Scientist: What is the target?

Colleague: It is a YopX family protein from Carnobacterium maltaromaticum, or possibly one domain of it. The site combines strands with neighbouring loops and short helices, and offers hydrophobic side chains, exposed backbone and several acidic groups.

Scientist: The target sequence is: MRETKFRGKVIGEFNELEALGIIDENGWVVGNLIQNGDHPMIVGDLVEIDDEYIVHDWWVSVIPESVGQYTGLKDKNGIEIYEGTVLKYDAPSKYKNLQTKHLVSFSDGRFDWKNDDYVLCHSTINYKEGYVVYGNIHDNPELLEVAK

The starting binder is this nanobody: QVQLQESGGGLVQAGGSLRLSCAASGGTYSPLLMGWFRQAPGKEREFVAASMSVEGGTYYADSVRGRFTISRDNAKNTVYLEMNSLKPEDTAVYYCAAVFAWTRGLYSESLYEFWGQGTQVTVSS

Structure prediction before any mutation:
């Protein structure tokens, strides 16, 4: 069964949450999504408190446009691929002119790899054959800009 | 940056009531958790009460449970503390605090990112 989880960029700075392993060094959190209009939260597992309450172990408010669903795929380095990930084709030296960057997006019920020129759907890209996580559209919007 | 402005402090006789207010402004997003800490002279700052911006509940220190009521107006980004049956030991500077995350053990002041300047509450005998 494909793991269902989401990532989001935390609002604010939380050194204590990083020390607990809840957010990473770049301010990203992974967990379950509570979608609440323009106030989404990423939350931990449900836990029982005092034998009376079932609540999420932790709650993190995230920037709405940073929220991305896990695709179920990892790049060749084992890095998880989410909606909003920028993939780079890591071409061998003899194919350097084939290096392309693609934004992972979700449309029409599936994840696609796309740029300005074309869309590569999930079923046509073997993530183990050349694509690596290079960044994400929230932290690195410049990665998809056309060179001038 | 989120900025917090307290109001409503003052002098009141034991058994009396006060209502504190704290308005959040200056940020793009409403804080997940807003609440109150207090510091009596010569003591460490201690948790009083907190309210989540979503239906996640309200939380109270044992020393104030049943006497204080926290409420939140999300449209105004404002939290209120209704303090009833006040006692001289409630005398303190009350600080508004806010944060965009919650974890178990929310009573630690180190979890809160934004703080107000404080408002004095004095309960006379």
């Amino acid at each position: 069964m494909r793991e269902t989880k989401f990532r989001g960029k935390v609002i604010g700075e939380f050194n204590e949450l990083e020390a607990l392993g809840i957010i990473d060094e770049n301010g990203w959190v992974v967990g379950n999504l509570i979608q609440n209009g323009d106030h989404p939260m990423i939350v931990g597992d449900l836990v029982e408190i005092d034998d009376e309450y079932i609540v999420h172990d932790w709650w993190v408010s995230v920037i709405p446009e940073s929220v991305g669903q896990y695709t179920g795929l990892k790049d060749k380095n084992g890095i998880e691929i989410y909606e909003g990930t920028v993939l780079k084709y890591d071409a061998p030296s003899k194919y350097k002119n084939l290096q392309t960057k693609h934004l992972v997006s979700f449309s029409d019920g599936r994840f696609d790899w796309k740029n300005d020129d074309y869309v590569l759907c999930h079923s046509t890209i073997n993530y183990k054959e050349g694509y690596v996580v290079y960044g994400n559209i929230h932290d690195n919007p410049e990665l998809l800009e056309v060179a001038k | 940056q989120v900025q917090l402005q307290e109001s409503g402090g003052g002098l009141v006789q034991a058994g009396g009531s006060l209502r504190l207010s704290c308005a959040a402004s200056g940020g793009t997003y409403s804080p997940l958790l807003m609440g109150w800490f207090r510091q009596a002279p010569g003591k460490e700052r201690e948790f009083v009460a907190a309210s989540m911006s979503v239906e996640g509940g309200t939380y109270y220190a044992d020393s104030v449970r049943g006497r204080f009521t926290i409420s939140r107006d999300n449209a105004k980004n404002t939290v209120y503390l209704e303090m009833n049956s006040l006692k001289p030991e409630d005398t303190a500077v009350y600080y508004c605090a806010a944060v965009f995350a919650w974890t178990r053990g929310l009573y630690s002041e180190s979890l809160y990112e934004f703080w107000g300047q404080g408002t004095q509450v004095t309960v006379s005998s």

Numbering each chain sequentially, rather than by an antibody scheme, how do they meet?

Colleague: Every structure and binding outcome here comes from computation, not experiment. The binder's CDR3 pairs backbones with the target: Phe100 with target Ser61, Trp102 with target Trp59, and Arg104 with target Asp57, where it also forms a salt bridge. Binder Tyr29 in CDR1 rests on target Ile11, Ile63 and Pro64, while binder Leu32 and Met52 cover target Trp59.

Scientist: The first candidate has the replacements F100Y and W102S. How does it fare?

Colleague: The pair is predicted to be neutral, so the starting design remains the running best. Both CDR3 positions keep their backbone pairing, but Tyr100 loses target Phe14 and the small Ser102 loses target Trp58. The pose shifts, and new contacts, including a salt bridge from binder Arg65 to target Glu52, may compensate.

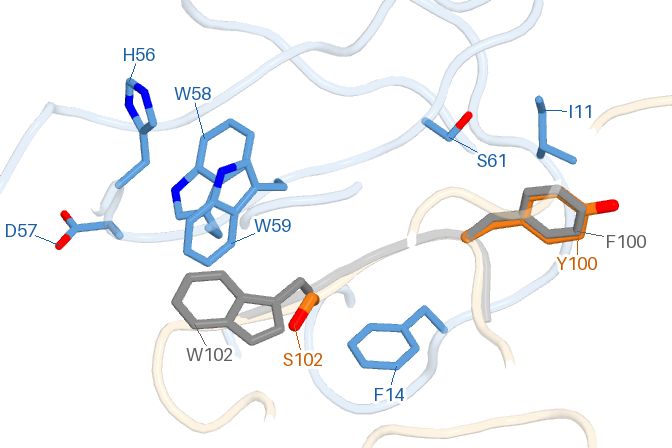
F100Y and W102S near target Phe14, Trp58, Trp59 and Ser61, with old side chains gray, new ones orange and target residues blue. Dashes in these pictures mark polar contacts in a single prediction; the text counts only contacts that most of the models share.

Scientist: What about Y29R, L32I and L111F?

Colleague: Predicted affinity is much lower, and no reliable pose emerges. Binder Tyr29 and Leu32 originally cover hydrophobic surface, whereas Leu111 only grazes target Phe14 and Glu16. A charged arginine may suit the patch around target Ile11 poorly, though three simultaneous replacements obscure the cause.

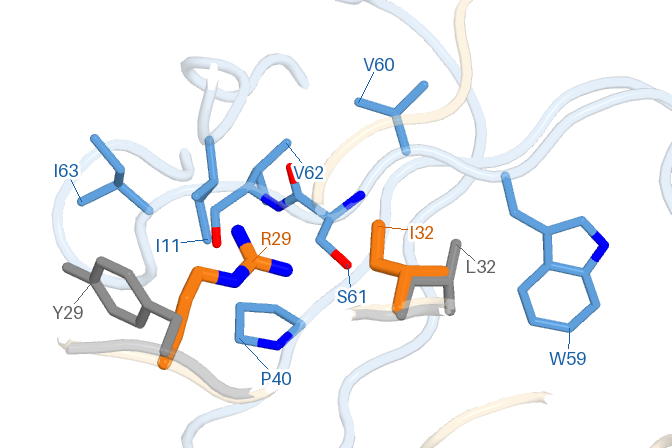
Y29R and L32I laid onto the earlier pose, near target Ile11, Trp59 and Ile63.

Scientist: And Y29K with V99L?

Colleague: These are predicted to be strongly deleterious, with the binding mode left uncertain. Lysine lacks the flat ring that Tyr29 lays on target Ile11, Ile63 and Pro64. Leucine also reshapes a CDR3 side chain that sits against target Phe14, so either could contribute.

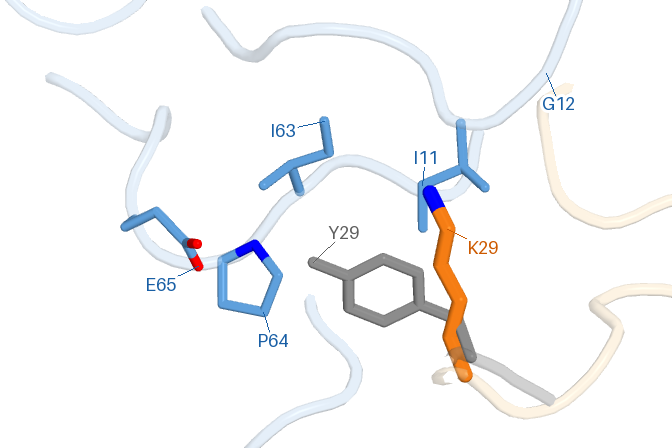
Y29K laid onto the earlier pose, near target Ile11, Ile63 and Pro64.

Scientist: What do T103N and R104E do in CDR3?

Colleague: They leave predicted affinity far lower, without a dependable pose. Binder Thr103 originally leans on target Leu17, and Arg104 lies along target Val47 and Ile49 while pairing with Asp57. Glutamate would bring like charges together there, a plausible penalty, and the more polar asparagine may add to it.

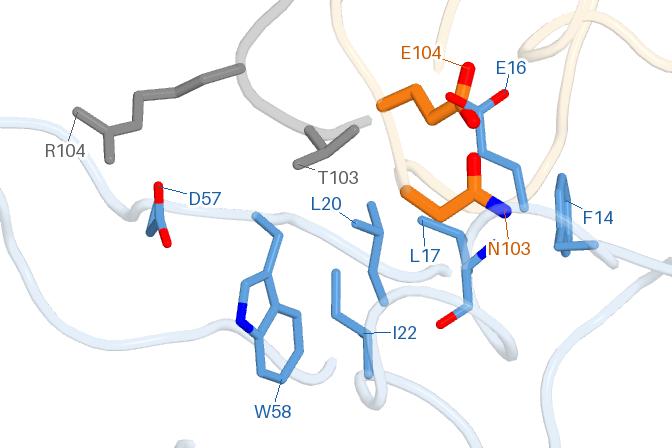
T103N and R104E laid onto the earlier pose, near target Leu17 and Asp57.

Scientist: Suppose the candidate has L32R, F100S and L111K.

Colleague: That combination is predicted to be highly deleterious, and its placement is unresolved. Serine removes the ring packed on target Ile11 and Phe14, while arginine puts a charge where Leu32 meets target Trp59. Lost hydrophobic packing is a likely explanation; position 111 has little contact to lose.

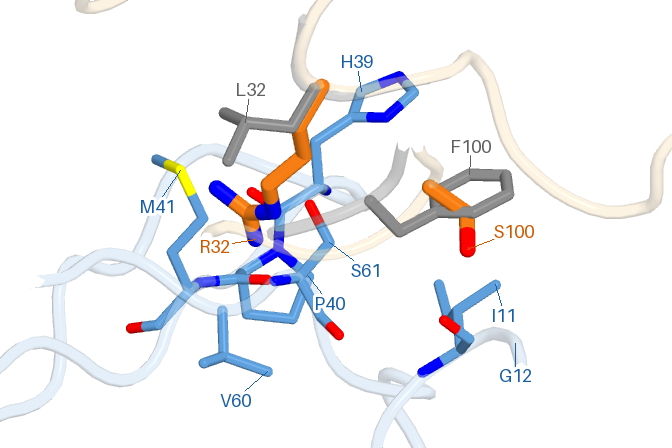
F100S and L32R laid onto the earlier pose, near target Ile11, Met41 and Ser61.

Scientist: How do Y29F and V99I compare?

Colleague: Predicted affinity is lower, and the pose is unreliable. Phenylalanine keeps the ring that faces target Ile11, Ile63 and Pro64 but drops the hydroxyl, and isoleucine adds a carbon beside target Phe14. The original contacts do not explain why such modest changes cost affinity.

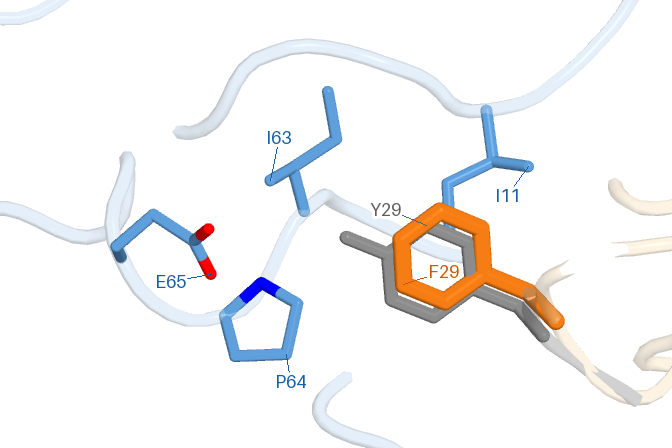
Y29F beside target Ile11, Ile63, Pro64 and Glu65.

Scientist: What happens with A101I, R104K and E113T?

Colleague: They are predicted to be deleterious, with no trustworthy pose. Binder Ala101 fits against target Phe14 and Val60, where isoleucine may be crowded. Lysine keeps the charge facing target Asp57 but lacks arginine's broad hydrogen-bonding head, and the shorter threonine may miss Glu113's bond to the backbone of target Glu13.

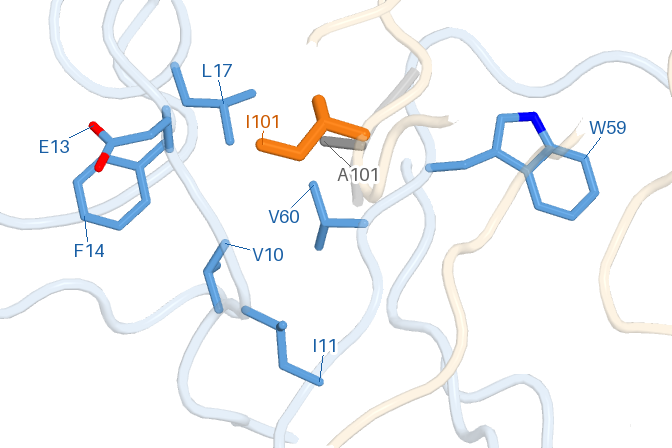
A101I among target Phe14, Leu17 and Val60.

Scientist: What about S53T together with F100Y?

Colleague: Predicted affinity is higher, making this the running best. In CDR2, Thr53 brushes target Asn36, where serine has no lasting contact. Tyr100 retains packing on target Ile11, Phe14 and Ser61, along with the backbone pairing. The site evidently accommodates the added hydroxyl, but the contacts hardly explain the gain, and neither replacement can take sole credit.

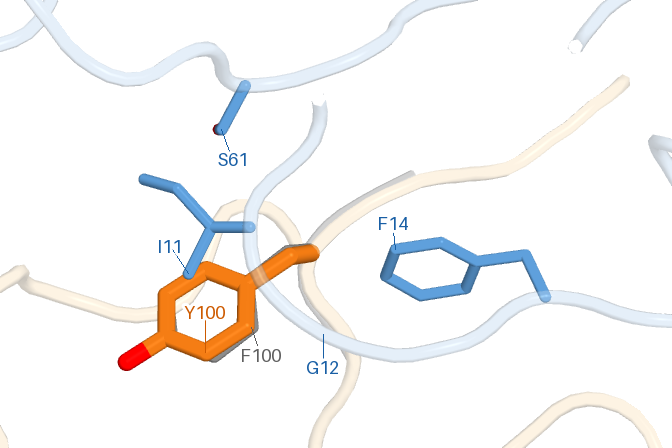
F100Y beside target Ile11, Phe14 and Ser61.

Scientist: From that design, what do L32G, V54S and Y100N give?

Colleague: The set is predicted to be deleterious. Binder positions 32 and 54 both give up their packing on target Met41 and Trp59. Asn100 stays paired with target Ser61 and gains a hydrogen bond to the backbone of Ile11, but loses Phe14. New polar contacts apparently fail to repay the missing hydrophobic surface.

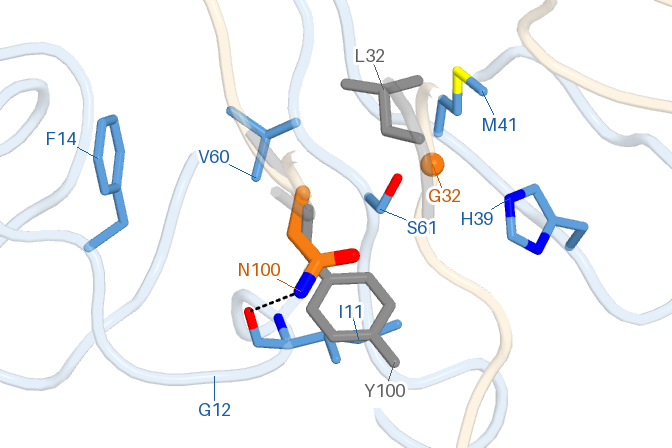
Y100N and L32G near target Ile11, Phe14, Met41 and Ser61.

Scientist: And L111F with E113L, late in CDR3?

Colleague: These are predicted to be beneficial and join the running best. Yet Phe111 loses leucine's packing on target Glu16, and Leu113 only skims target Glu13, giving up the hydrogen bond to its backbone. Binder Arg104 also loses its backbone bond to target Asp57. Removing a negative charge near target glutamates might help, but the contacts themselves do not account for the improvement.

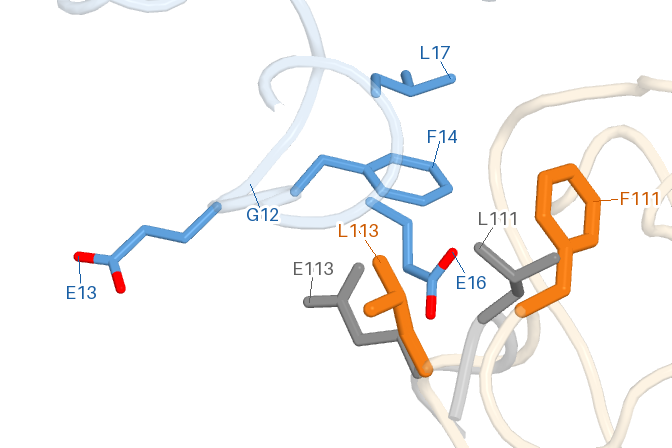
E113L and L111F near target Glu13, Phe14 and Glu16.

Scientist: Where do R104P and S110N leave things?

Colleague: Predicted affinity is much lower, and the binder has no convincing placement. Proline cannot reproduce Arg104's salt bridge to target Asp57, and it constrains the loop's backbone. Binder Ser110 is only loosely in touch with target Glu16, so position 104 is the likelier cause.

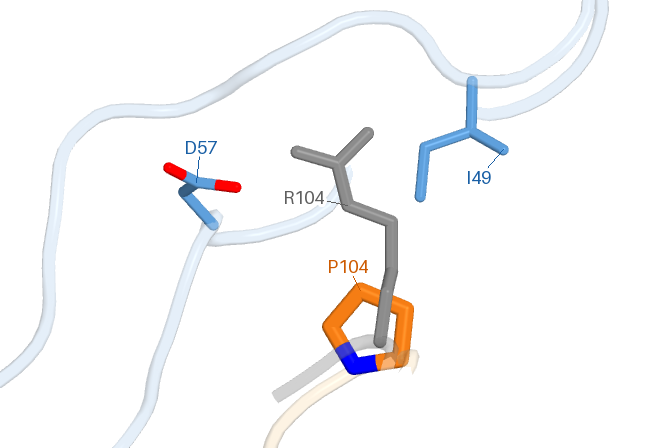
R104P laid onto the earlier pose, near target Ile49 and Asp57.

Scientist: What if S110N comes with M52L?

Colleague: This pairing is predicted to be deleterious. Leu52 in CDR2 still packs on target Trp59, Asn110 still just reaches target Glu16, and binder Ala101 even regains contact with target Val60. Flexible methionine may fit the tryptophan better than branched leucine, but the contacts show no clear cause.

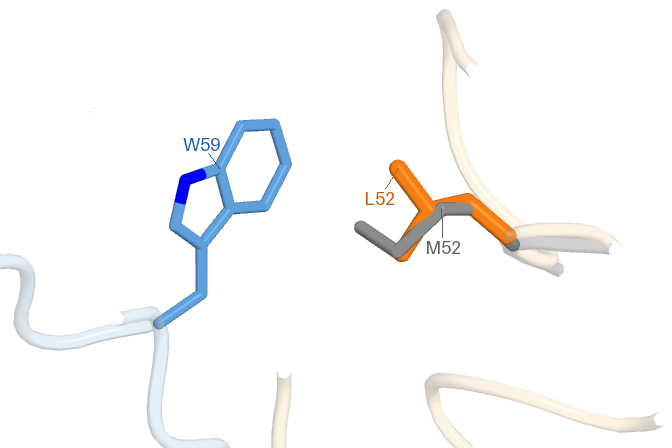
M52L beside target Trp59.

Scientist: How does T53S with R104P fare?

Colleague: Its predicted affinity is far lower, and the pose is doubtful. Binder Thr53 only grazes target His39, and serine simply restores the starting residue. Both candidates with Pro104 fall sharply, which points toward the lost pairing with target Asp57 or a distorted loop.

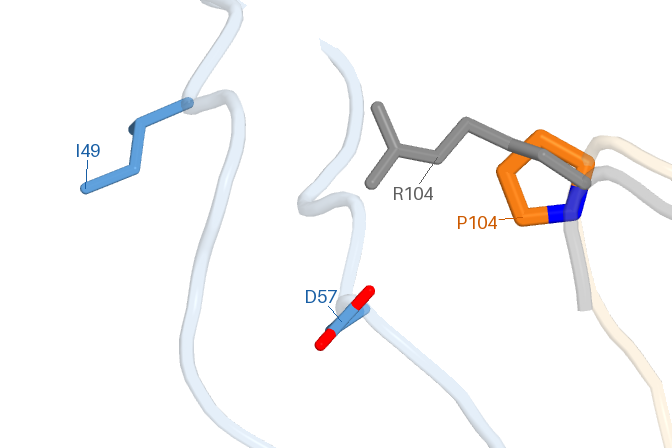
R104P near target Ile49 and Asp57.

Scientist: What is the effect of Y100E and A101P?

Colleague: They are predicted to be strongly deleterious, leaving no credible pose. Glutamate puts a charge where binder Tyr100 covers target Ile11. Proline replaces the alanine resting on target Leu17, and may bend the CDR3 stretch that pairs with target Ser61 and Trp59.

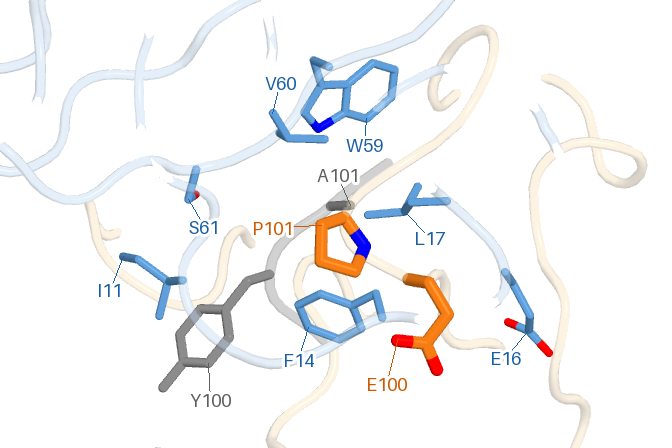
A101P and Y100E near target Ile11, Leu17, Trp59 and Ser61.

Scientist: And S30D, V99S and S110N together?

Colleague: Predicted affinity is higher, so all three enter the running best. Asp30 in CDR1 grazes target His39, as serine does, and Asn110 stays at the fringe of target Glu16. Ser99 lightly touches target Phe14, where valine by now has no stable contact, and binder Ala101 packs on target Val60 again. These small differences leave the gain unexplained, though they show that Asn110 is not necessarily harmful.

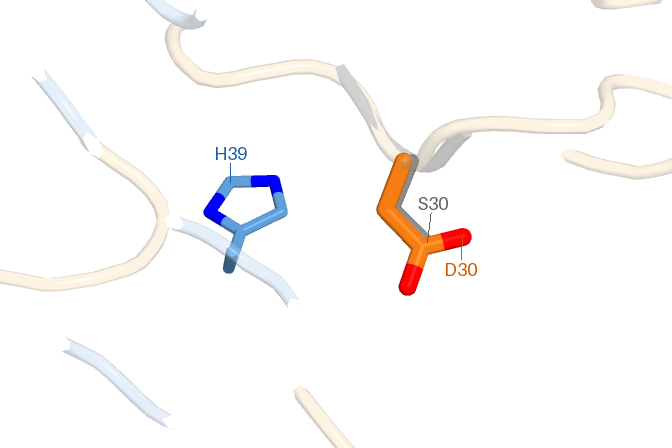
S30D beside target His39.

Scientist: What follows from M52P and Y100G?

Colleague: The pair is predicted to be highly deleterious. Pro52 hardly reaches target Trp59, and Gly100 keeps its backbone pairing with target Ser61 but loses the packing on Ile11. Binder Tyr29 also leaves target Ile63 and Pro64. Despite new contacts from binder Val54 and Glu55, backbone pairing seems insufficient without the surrounding hydrophobic contacts.

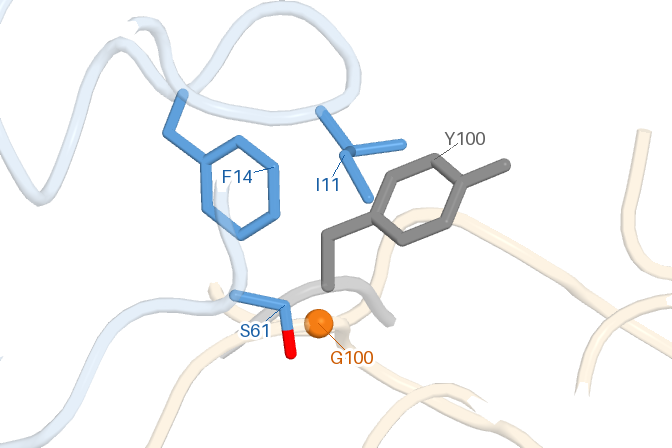
Y100G near target Ile11, Phe14 and Ser61.

Scientist: What about Y100W with T103P?

Colleague: Predicted affinity is much lower, with no settled pose. Tryptophan may be too bulky for Tyr100's place against target Ile11 and Ser61. Binder Thr103 makes only glancing contacts, including target Leu17 and Trp58, but proline could disturb the backbone beside Trp102. The two effects cannot be separated.

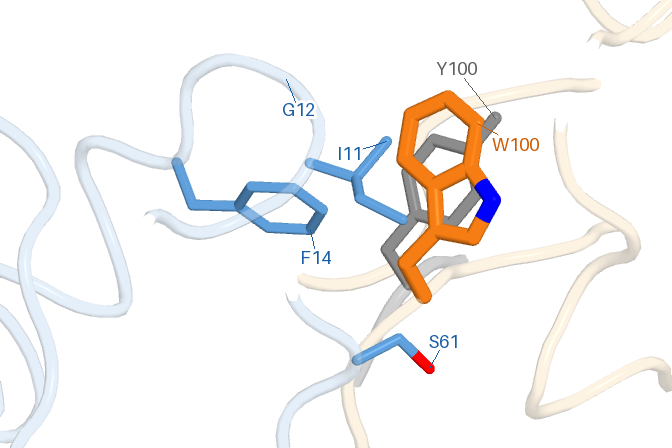
Y100W near target Ile11, Phe14 and Ser61.

Scientist: And P31A, R104H and L113V?

Colleague: These are predicted to be strongly deleterious. His104 packs on target Ile49 and Asp57, but trades the salt bridge for a hydrogen bond. Ala31 loses proline's faint contact with target His39, while Val113, like leucine, packs on target Phe14. Histidine is mostly uncharged, so lost attraction is a plausible cause, although CDR1 may also loosen without its proline.

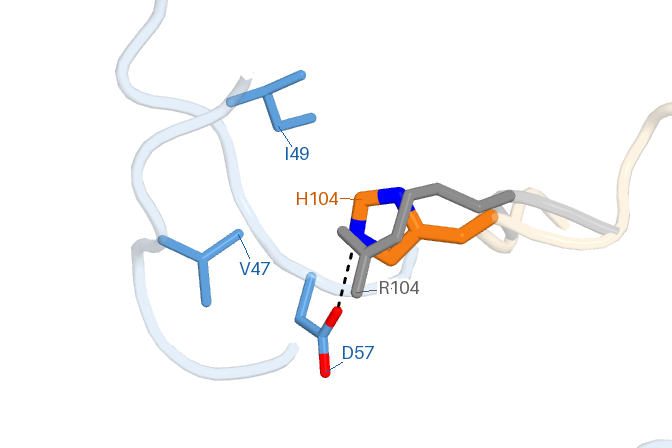
R104H near target Val47, Ile49 and Asp57.

Scientist: Which design is best overall?

Colleague: The one carrying S30D, S53T, V99S, F100Y, S110N, L111F and E113L. Its predicted affinity is much higher than the starting design's, and its interface is modelled with confidence. Its sequence is: QVQLQESGGGLVQAGGSLRLSCAASGGTYDPLLMGWFRQAPGKEREFVAASMTVEGGTYYADSVRGRFTISRDNAKNTVYLEMNSLKPEDTAVYYCAASYAWTRGLYSENFYLFWGQGTQVTVSS

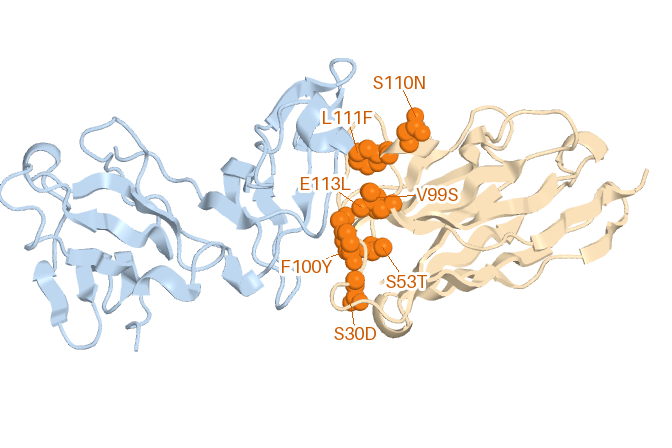
The whole final complex, with the target pale blue, the binder pale orange and side chains that differ from the start as orange spheres.

Scientist: So what does this target want from a binder?

Colleague: The predictions favor a CDR3 whose positions 100 and 102 pair backbones with target Ser61 and Trp59. Around that pairing, they favor tyrosine or phenylalanine at 100 against target Ile11, a small alanine at 101, and arginine at 104 for target Asp57. Trp102 covers target Trp58 and Trp59, though serine is tolerated there in a shifted pose.

They also favor Tyr29 on target Ile11, Ile63 and Pro64, and hydrophobic Leu32, Met52 and Val54 over target Met41 and Trp59. In the best design, binder Phe111 and Leu113 both settle against target Phe14.

Since replacements always come in groups, individual preferences remain inferences. Still, the predictions argue against charges at binder positions 29, 32 and 100, a small or oversized side chain at 100, prolines at 52, 101, 103 or 104, and giving up Arg104.